# Exploring an antibody interface on a bacterial transcriptional regulator

The target was a sugar metabolism transcriptional regulator from Gammaproteobacteria, possibly just one domain of the full protein.

Target sequence: MSILMELRNYLAERKRASLKDLATHFDTTDDAMRGMLEKWEQKGKVSRCAQPDCGGCTIGCAAGPGEIYEWVER

The binder was an antibody Fv, numbered here sequentially along each chain.

Starting design: VH: EVQLLQSGAELVRPGALVKLSCKASGFIFTELFIHWVKQRPEQGLEWFGWINARSGVTIYDPKFQGKASITADTSSNTAYLQLSSLTSEDTAVYYCAGRYAGSYSNVYWGQGTSVTVSS VL: DVLMTQTPLSLPVSLGDQASISCRSSQSLLFNPSYSDLEWYLQKPGQSPKLLIYKASDRASGVPDRFSGSGSGTDFTLKISRVEAEDLGVYYCFQNLHLPSTFGGGTKLEIK

Predicted complex (target, then binder):
């Protein structure tokens, strides 16, 4: 199974993750991971968190506003 | 009503560089993914990449890495394809095709740009 | 790369015939249990490609119901129940699930 497909399955289960955490988990660069995430955005299954808010966001808030991606149900 | 309008035909020499354009009219450009497709004379279609017009992020078929550079300009609602180090293998019609994120049922094609590489 | 194999390469028909075109992928195109991510395009002479079928079996807007797509996973079929002159051209299958995205080699539908 390709990293692209593993990423889909990982996010479908986890619901949200930061770009940095995903790049670390899959042992790849931030740029490569961003490309794969936006492929899933193209398919309508992943979106970038529209309003990262340290008070309202549970992932990535420790590092300040960053790139957070979330799984789109349905 | 919506239109992807591509730039005119190019006749160029080997080793040259060419930049093709794909102007979007009637779209929300920043919501488009713009794909690029090559068709050599009497041959089939070959996908070689896309750009997310909002972010500028690109994906390439590895076979075209280094040959092709895809960019987008949101101020002019135009995507570009730059081809470098041209050879006769690059003689083809180049199409842009636009899709909104999450859309399966609609694909909008430009009319194609003919590039001819000859000595 | 996912190889997309179309058969036949050329399909001569008489107007009014049924036509059937096959596409086989080297990897599964199942996106989820509900659908496979397979598209069919028609490129008429001198024109850009036009989407006919998406998700293996769903007709794009404005596509006549004489076009039907079927299949799942790795084996797909496009059928045209009664060929009309406007249907002549080259048909391509396309997958946009795996990277890179890939087209089939094409099937030319032409008059006998």
């Amino acid at each position: 199974m390709s990293i692209l497909m593993e990423l889909r399955n990982y996010l479908a289960e986890r619901k949200r993750a930061s770009l940095k955490d995903l790049a670390t988990h899959f042992d790849t660069t931030d740029d490569a991971m961003r490309g794969m995430l936006e492929k899933w955005e193209q398919k309508g299954k992943v979106s970038r968190c529209a309003q990262p808010d340290c008070g309202g966001c549970t992932i990535g808030c420790a590092a300040g506003p960053g790139e957070i991606y979330e799984w789109v149900e349905r | 009503e919506v239109q992807l309008l591509q730039s005119g035909a190019e006749l160029v020499r080997p080793g040259a560089l060419v930049k093709l354009s794909c102007k979007a009219s009637g779209f929300i450009f920043t919501e488009l993914f713009i794909h690029w497709v090559k068709q050599r004379p009497e041959q089939g279609l070959e996908w070689f990449g896309w750009i997310n017009a909002r972010s500028g992020v690109t994906i390439y078929d590895p076979k075209f890495q280094g040959k092709a550079s895809i960019t987008a300009d949101t101020s002019s609602n135009t995507a570009y394809l730059q081809l470098s180090s041209l050879t006769s293998e690059d003689t083809a019609v180049y199409y842009c095709a636009g899709r909104y994120a999450g859309s399966y049922s609609n694909v909008y094609w430009g009319q194609g740009t003919s590039v001819t590489v000859s000595s | 790369d996912v190889l997309m194999t179309q058969t036949p390469l050329s399909l001569p028909v008489s107007l009014g015939d049924q036509a059937s075109i096959s596409c086989r992928s080297s990897q599964s195109l199942l996106f989820n249990p509900s659908y496979s991510d397979l598209e069919w395009y028609l490129q008429k002479p001198g024109q850009s490609p036009k989407l006919l079928i998406y998700k293996a079996s769903d007709r794009a807007s404005g596509v006549p119901d004489r076009f039907s797509g079927s299949g799942s996973g790795t084996d797909f079929t496009l059928k045209i129940s009664r060929v009309e002159a406007e249907d002549l051209g080259v048909y391509y299958c396309f997958q946009n699930l795996h990277l890179p995205s890939t087209f089939g080699g094409g099937t030319k539908l032409e008059i006998k």

The site was mostly helical, combining Leu4, Met5 and Arg8 with a heavily charged stretch from Arg34 to Lys43. Gly44 and Lys45 in the following loop and Arg48 on a strand completed it.

All structures and effects described here are computed predictions, plausible but untested by experiment. Each mutant was built from and compared with the best design so far, called the reference. Below, binder residues are marked heavy or light, and unmarked residues belong to the target.

## 1. Heavy Phe33, heavy Trp50 and light His98

Changing heavy Phe33 to Thr, heavy Trp50 to Gln and light His98 to Ile was predicted to impair binding severely. Heavy Phe33 had rested against Glu41 and Gln42, heavy Trp50 against Glu38 and Lys39, and light His98 against Met5. The mutant had no reliable docked position. Removing three rings probably cost too much packing surface, although their separate contributions were unresolved.

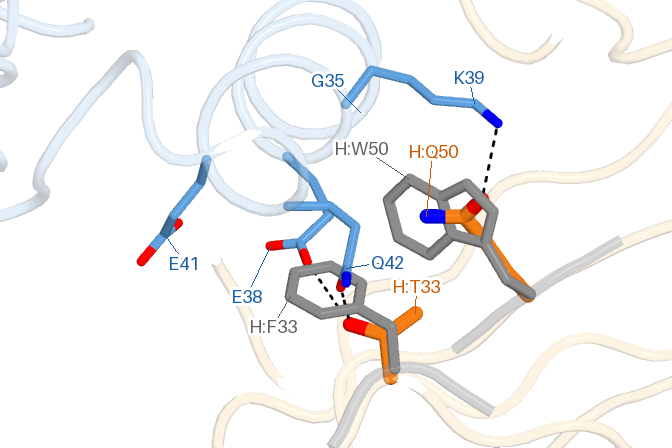
Heavy Trp50 to Gln and heavy Phe33 to Thr near Glu38, Lys39, Glu41 and Gln42, with old side chains gray, new ones orange and target residues blue. Only one of the repeated predictions is pictured each time, with dashes for its possible hydrogen bonds; a bond that most other predictions lack is treated as absent in the text.

## 2. Heavy Ala101, light Asn96 and light Leu97

The calculation strongly disfavored heavy Ala101 to Lys combined with light Asn96 to Leu and light Leu97 to Met. In CDR-L3, light Asn96 had hydrogen-bonded to Lys39 and Lys43 through its backbone, and to Lys39 through its side chain, while light Leu97 lay against Met5 and Trp40. Heavy Ala101 had only grazed Glu41 and Gln42. No convincing complex emerged, perhaps partly because leucine offers the lysines no polar side chain.

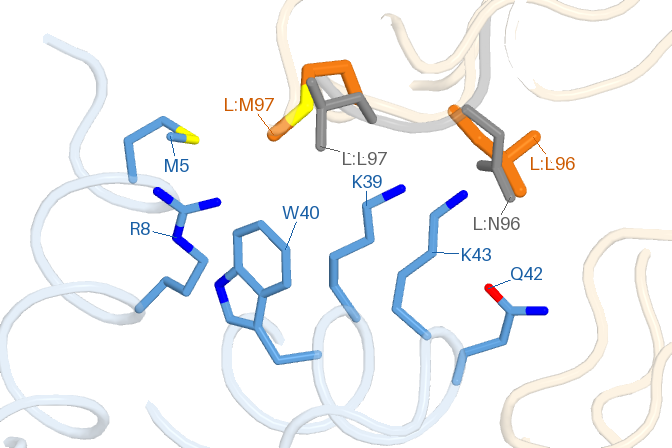
Light Leu97 to Met and light Asn96 to Leu, with Met5, Lys39, Trp40 and Lys43.

## 3. Light Phe31

Light Phe31 to Tyr, in CDR-L1, ranked far worse. Tyrosine preserved the backbone hydrogen bond to Arg8 and the packing on Trp40 and Lys45, and added packing on Arg8. Elsewhere, heavy Tyr104 lost its hydrogen bond to the Lys43 backbone. The added hydroxyl may have shifted the fit, but the contacts hardly explained so large a penalty.

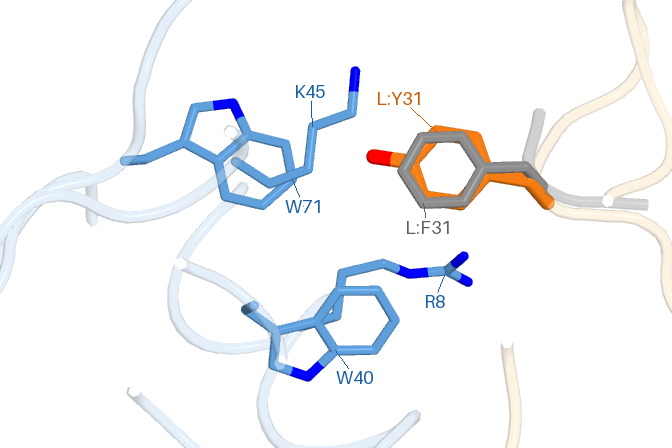
Light Phe31 to Tyr beside Arg8, Trp40 and Lys45.

## 4. Heavy Ala53, heavy Ser103 and light Asn32

Together, heavy Ala53 to Pro, heavy Ser103 to Asp and light Asn32 to Asp were predicted to improve binding. None of the original residues had touched the target consistently, and the heavy positions still did not. Light Asp32, however, formed a salt bridge with Lys45. An acid suits this basic edge of the site, but loop stiffening by proline or the other added charge could also have helped. All three substitutions entered the reference.

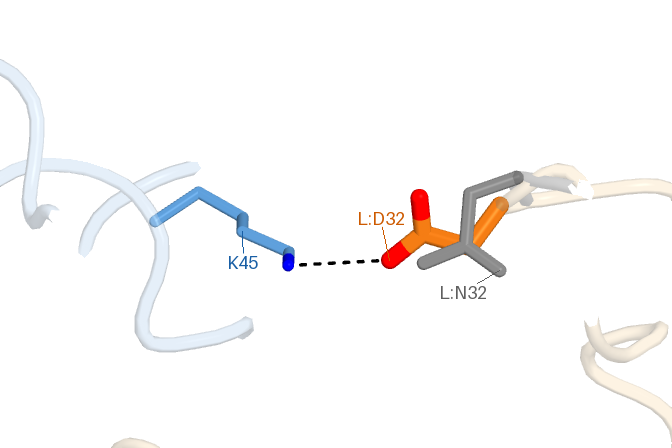
Light Asn32 to Asp next to Lys45.

## 5. Heavy Val57, light Asp32 and light Asp37

The predicted effect of heavy Val57 to Thr, light Asp32 to Ser and light Asp37 to Tyr was strongly negative. Heavy Val57 had packed against Arg34 and Glu38, and light Asp32 and light Asp37 had paired with Lys45 and Lys43, respectively. The mutant could not be placed with confidence. Since threonine nearly matches valine in shape, losing both acids seemed the likelier cause.

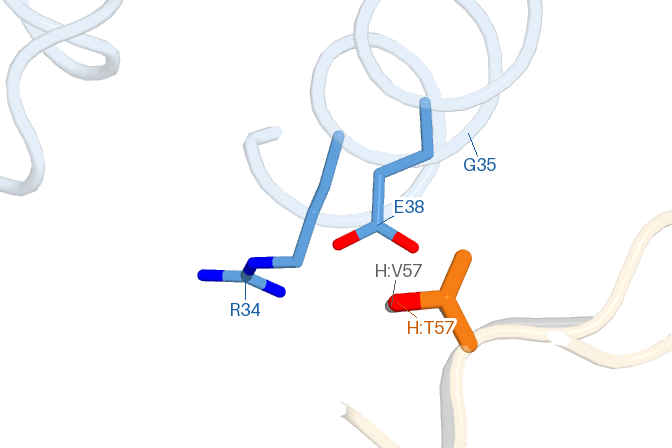
Heavy Val57 to Thr, superposed on the reference pose, with Arg34, Gly35 and Glu38.

## 6. Heavy Ser105

Heavy Ser105 to Ala left the ranking essentially unchanged. Neither side chain at this CDR-H3 position made lasting contact with the target, so the hydroxyl appeared dispensable. The reference kept its serine.

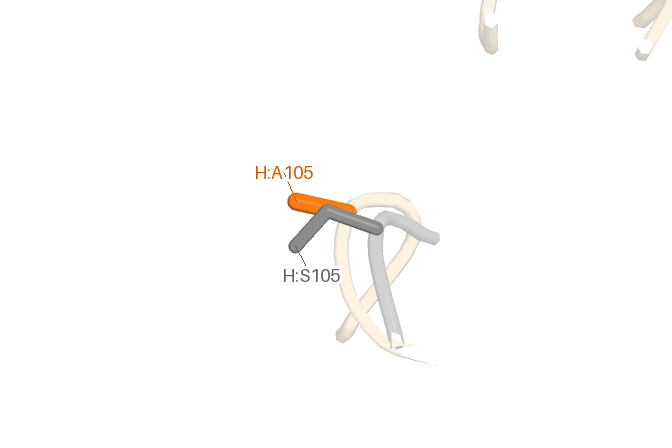
Heavy Ser105 to Ala, with no target residue close enough to draw.

## 7. Heavy Phe33

On its own, heavy Phe33 to Gly was predicted to weaken binding greatly. This CDR-H1 ring had packed on Gln42 in the reference, and without it no dependable pose was found. Glycine removes the side chain and loosens the backbone, suggesting that phenylalanine provided important bulk against the helix and perhaps support for its own loop.

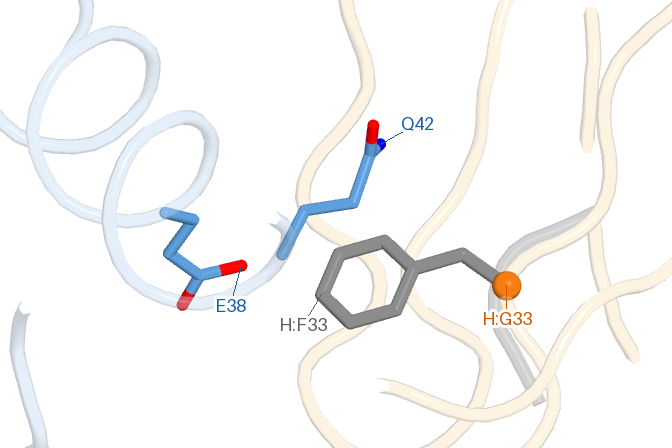
Heavy Phe33 to Gly, overlaid on the reference pose, near Glu38 and Gln42.

## 8. Heavy Ala101, light Asp32 and light Asn96

A mutant carrying heavy Ala101 to Leu, light Asp32 to Gln and light Asn96 to Tyr ranked much worse. In the reference, light Asn96 hydrogen-bonded to Gln42 as well as Lys39 and Lys43, heavy Ala101 brushed Glu41 and Gln42, and light Asp32 paired with Lys45. The mutant's docking was uncertain. Crowding around Gln42 and the lost charge were both plausible causes.

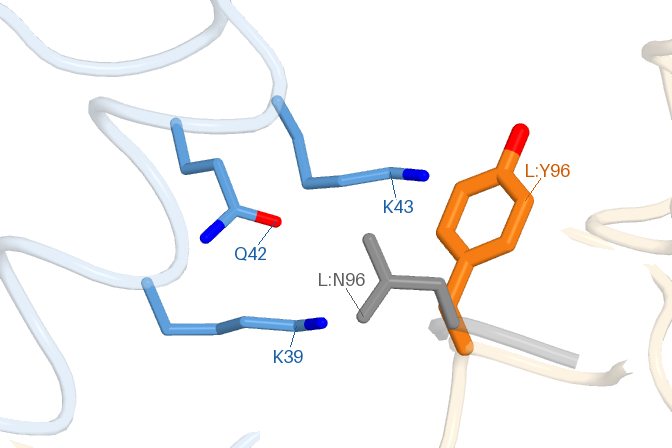
Light Asn96 to Tyr, placed on the reference pose, among Lys39, Gln42 and Lys43.

## 9. Light Phe31

Light Phe31 to Tyr, now in the updated reference, was heavily disfavored by the calculation. Phenylalanine had packed on Arg8, Trp40, Lys43 and Lys45. Tyrosine retained the Trp40 and Lys45 packing and made a backbone hydrogen bond to Arg8, but light His98 came away from Met5 and light Leu99 from Leu4. In both backgrounds, then, the hydroxyl seemed to unsettle contacts elsewhere.

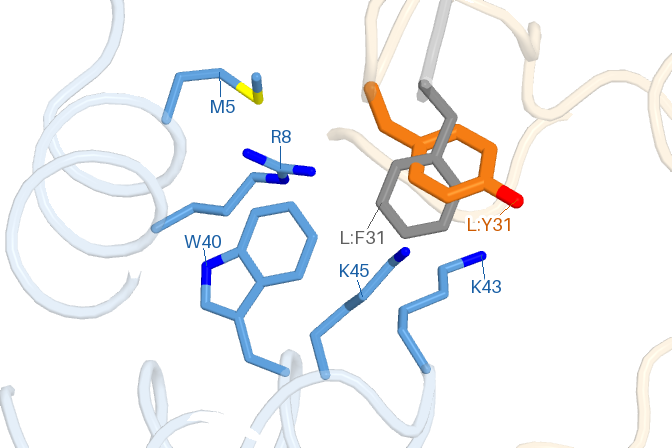
Light Phe31 to Tyr with Met5, Arg8, Trp40, Lys43 and Lys45.

## 10. Heavy Ile59, heavy Ala101 and heavy Tyr104

Heavy Ile59 to Gln, heavy Ala101 to Lys and heavy Tyr104 to Glu were jointly predicted to impair binding. Heavy Lys101 reached Glu41 for packing and a salt bridge, and heavy Glu104 paired with Lys43, replacing tyrosine's packing and its hydrogen bond to that residue's backbone. Heavy Gln59 merely skimmed Gly35, Met36 and Lys39, whereas isoleucine had sat against Gly35.

Meanwhile, heavy Arg54 lost its salt bridge to Glu41, light Asn96 its backbone bond to Lys43, and light His98 its contact with Met5. The new ion pairs apparently did not repay these losses.

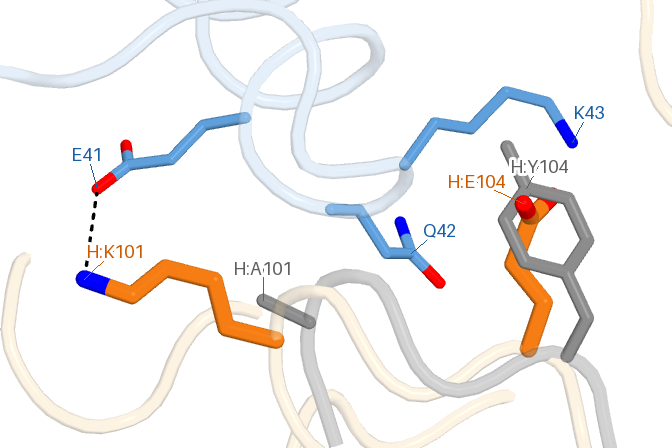
Heavy Ala101 to Lys and heavy Tyr104 to Glu facing Glu41, Gln42 and Lys43.

## 11. Heavy Phe33, heavy Ala101 and light Asn96

For heavy Phe33 to Thr, heavy Ala101 to Leu and light Asn96 to Trp, the predicted effect was large and negative. Heavy Thr33 hydrogen-bonded to Gln42 in place of ring packing, heavy Leu101 packed on Gln42, and heavy Asn52 gained packing on Glu38. Light Trp96 kept the backbone bonds and leaned on Gln42 and Lys43, but lacked asparagine's side-chain bonds to Lys39 and Gln42. The original arrangement of ring and amide presumably suited Gln42 better.

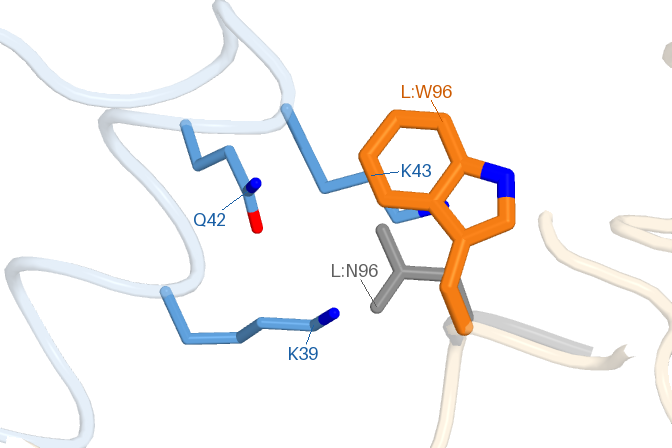
Light Asn96 to Trp against Lys39, Gln42 and Lys43.

## 12. Heavy Phe33, heavy Ile59 and light Asp32

Combining heavy Phe33 to Ser, heavy Ile59 to Leu and light Asp32 to Ser was predicted to weaken binding sharply. The original residues had contacted Gln42, Gly35 and Lys45, respectively, and the mutant gave no trustworthy pose. Judging from the glycine mutant, losing the ring might have been enough, so little could be concluded about the other substitutions.

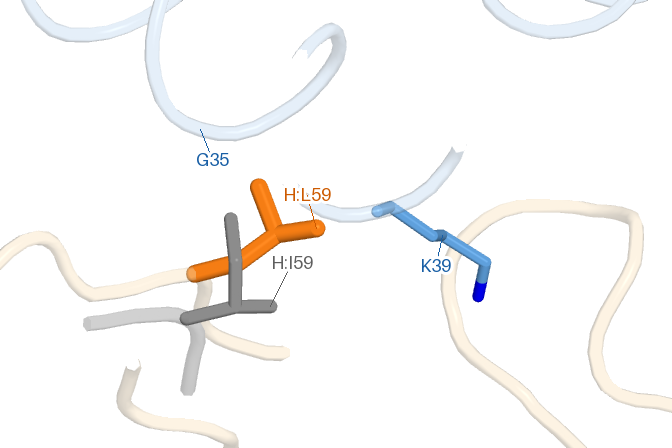
Heavy Ile59 to Leu near Gly35 and Lys39.

## 13. Heavy Ala101, heavy Asn106 and light Asn96

With heavy Ala101 to Lys, heavy Asn106 to Ile and light Asn96 to Asp, the design ranked worse. Heavy Lys101 packed on Glu41 and Gln42 and formed a salt bridge to Glu41, while heavy position 106 stayed out of steady contact. Light Asp96 retained the backbone bonds and paired with Lys39 and Lys43, but lost the hydrogen bond to Gln42. These contacts did not readily explain the decline, though stripping water from the new charges may have been costly.

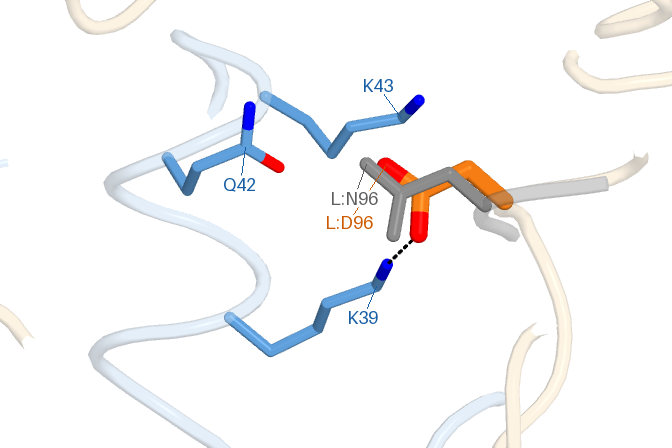
Light Asn96 to Asp with Lys39, Gln42 and Lys43.

## 14. Light Pro100

Light Pro100 to Tyr was favored by the calculation. Neither residue contacted the target steadily, but light His98 gained a backbone hydrogen bond to Lys39 and heavy Ala101 settled against Gln42, while light Leu99 gave up its packing on Lys39. The benefit was probably indirect, arising from a freer CDR-L3 backbone or new packing within the antibody. This mutant became the reference.

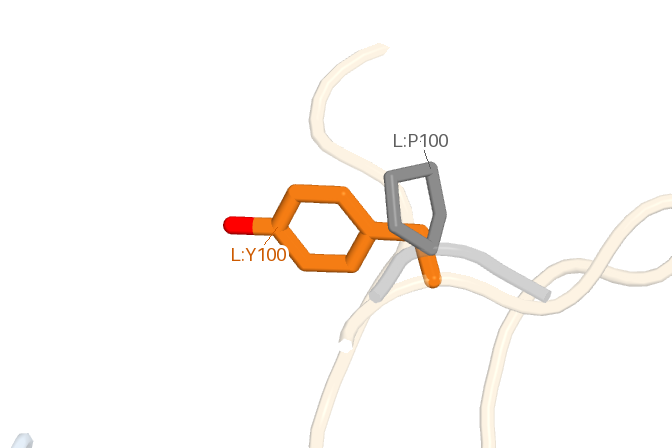
Light Pro100 to Tyr, with no target residue near enough to show.

## 15. Heavy Arg54, heavy Gly102 and light Ser101

Heavy Arg54 to Tyr, heavy Gly102 to Leu and light Ser101 to Asn ranked far worse as a set. Heavy Tyr54 made no steady contact, removing both the Glu41 salt bridge and a possible repulsion from Arg48. Heavy Leu102 kept its backbone bond to Gln42 and added packing on Gly44. Light Asn101 hydrogen-bonded to Lys39, which serine had hardly reached.

Packing appeared elsewhere on Met36, Glu38 and Lys43, but heavy Tyr104 lost its packing on Lys43, light Asn96 its bond to Gln42, and light Leu97 its contact with Trp40. The missing salt bridge and this rearrangement probably outweighed the gains.

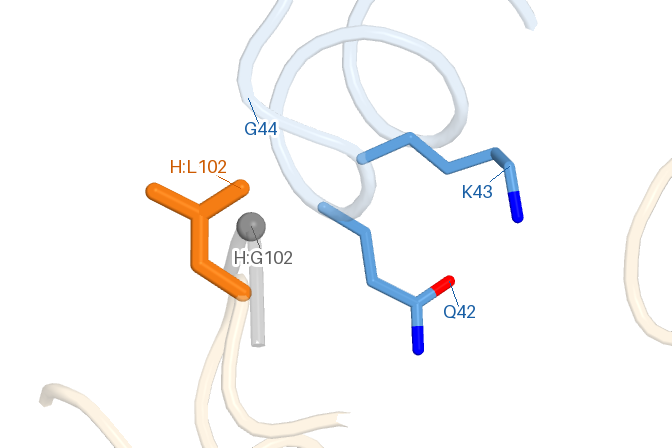
Heavy Gly102 to Leu alongside Gln42, Lys43 and Gly44.

## The resulting design and the target's preferences

The best design was mutant 14, carrying heavy Pro53, heavy Asp103, light Asp32 and light Tyr100. It ranked far better than the start, with a confidently predicted interface.

Final design: VH: EVQLLQSGAELVRPGALVKLSCKASGFIFTELFIHWVKQRPEQGLEWFGWINPRSGVTIYDPKFQGKASITADTSSNTAYLQLSSLTSEDTAVYYCAGRYAGDYSNVYWGQGTSVTVSS VL: DVLMTQTPLSLPVSLGDQASISCRSSQSLLFDPSYSDLEWYLQKPGQSPKLLIYKASDRASGVPDRFSGSGSGTDFTLKISRVEAEDLGVYYCFQNLHLYSTFGGGTKLEIK

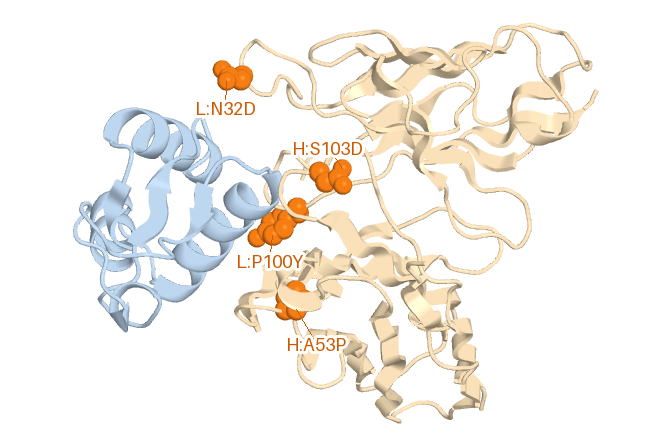
The final complex, with the target pale blue, the binder pale orange and side chains differing from the start as orange spheres.

All the retained substitutions fell at positions that initially lacked steady target contact. Even the light Asp32 salt bridge was not among the final contacts, leaving its importance uncertain.

The predictions favored phenylalanine at heavy 33 against Glu41 and Gln42, and at light 31 against Trp40 and Lys45; these had the clearest single-substitution evidence. Combined mutants suggested keeping a small amide at light 96 for Lys39, Gln42 and Lys43, and small residues at heavy 101 and 102. They also supported keeping heavy Arg54 opposite Glu41, light Asp37 and heavy Tyr104 at Lys43, and heavy Trp50 over Glu38 and Lys39.

The modelled interface further relied on heavy Asn52 and heavy Ser55 hydrogen-bonding to Glu38, heavy His35 doing so to Gln42, and light residues 97 to 99 covering Leu4, Met5 and Trp40. The predictions favored preserving this core and adjusting neighboring loop positions, such as light 100, while avoiding a small residue at heavy 33, a hydroxyl on the light 31 ring, and new salt bridges made at the expense of existing contacts.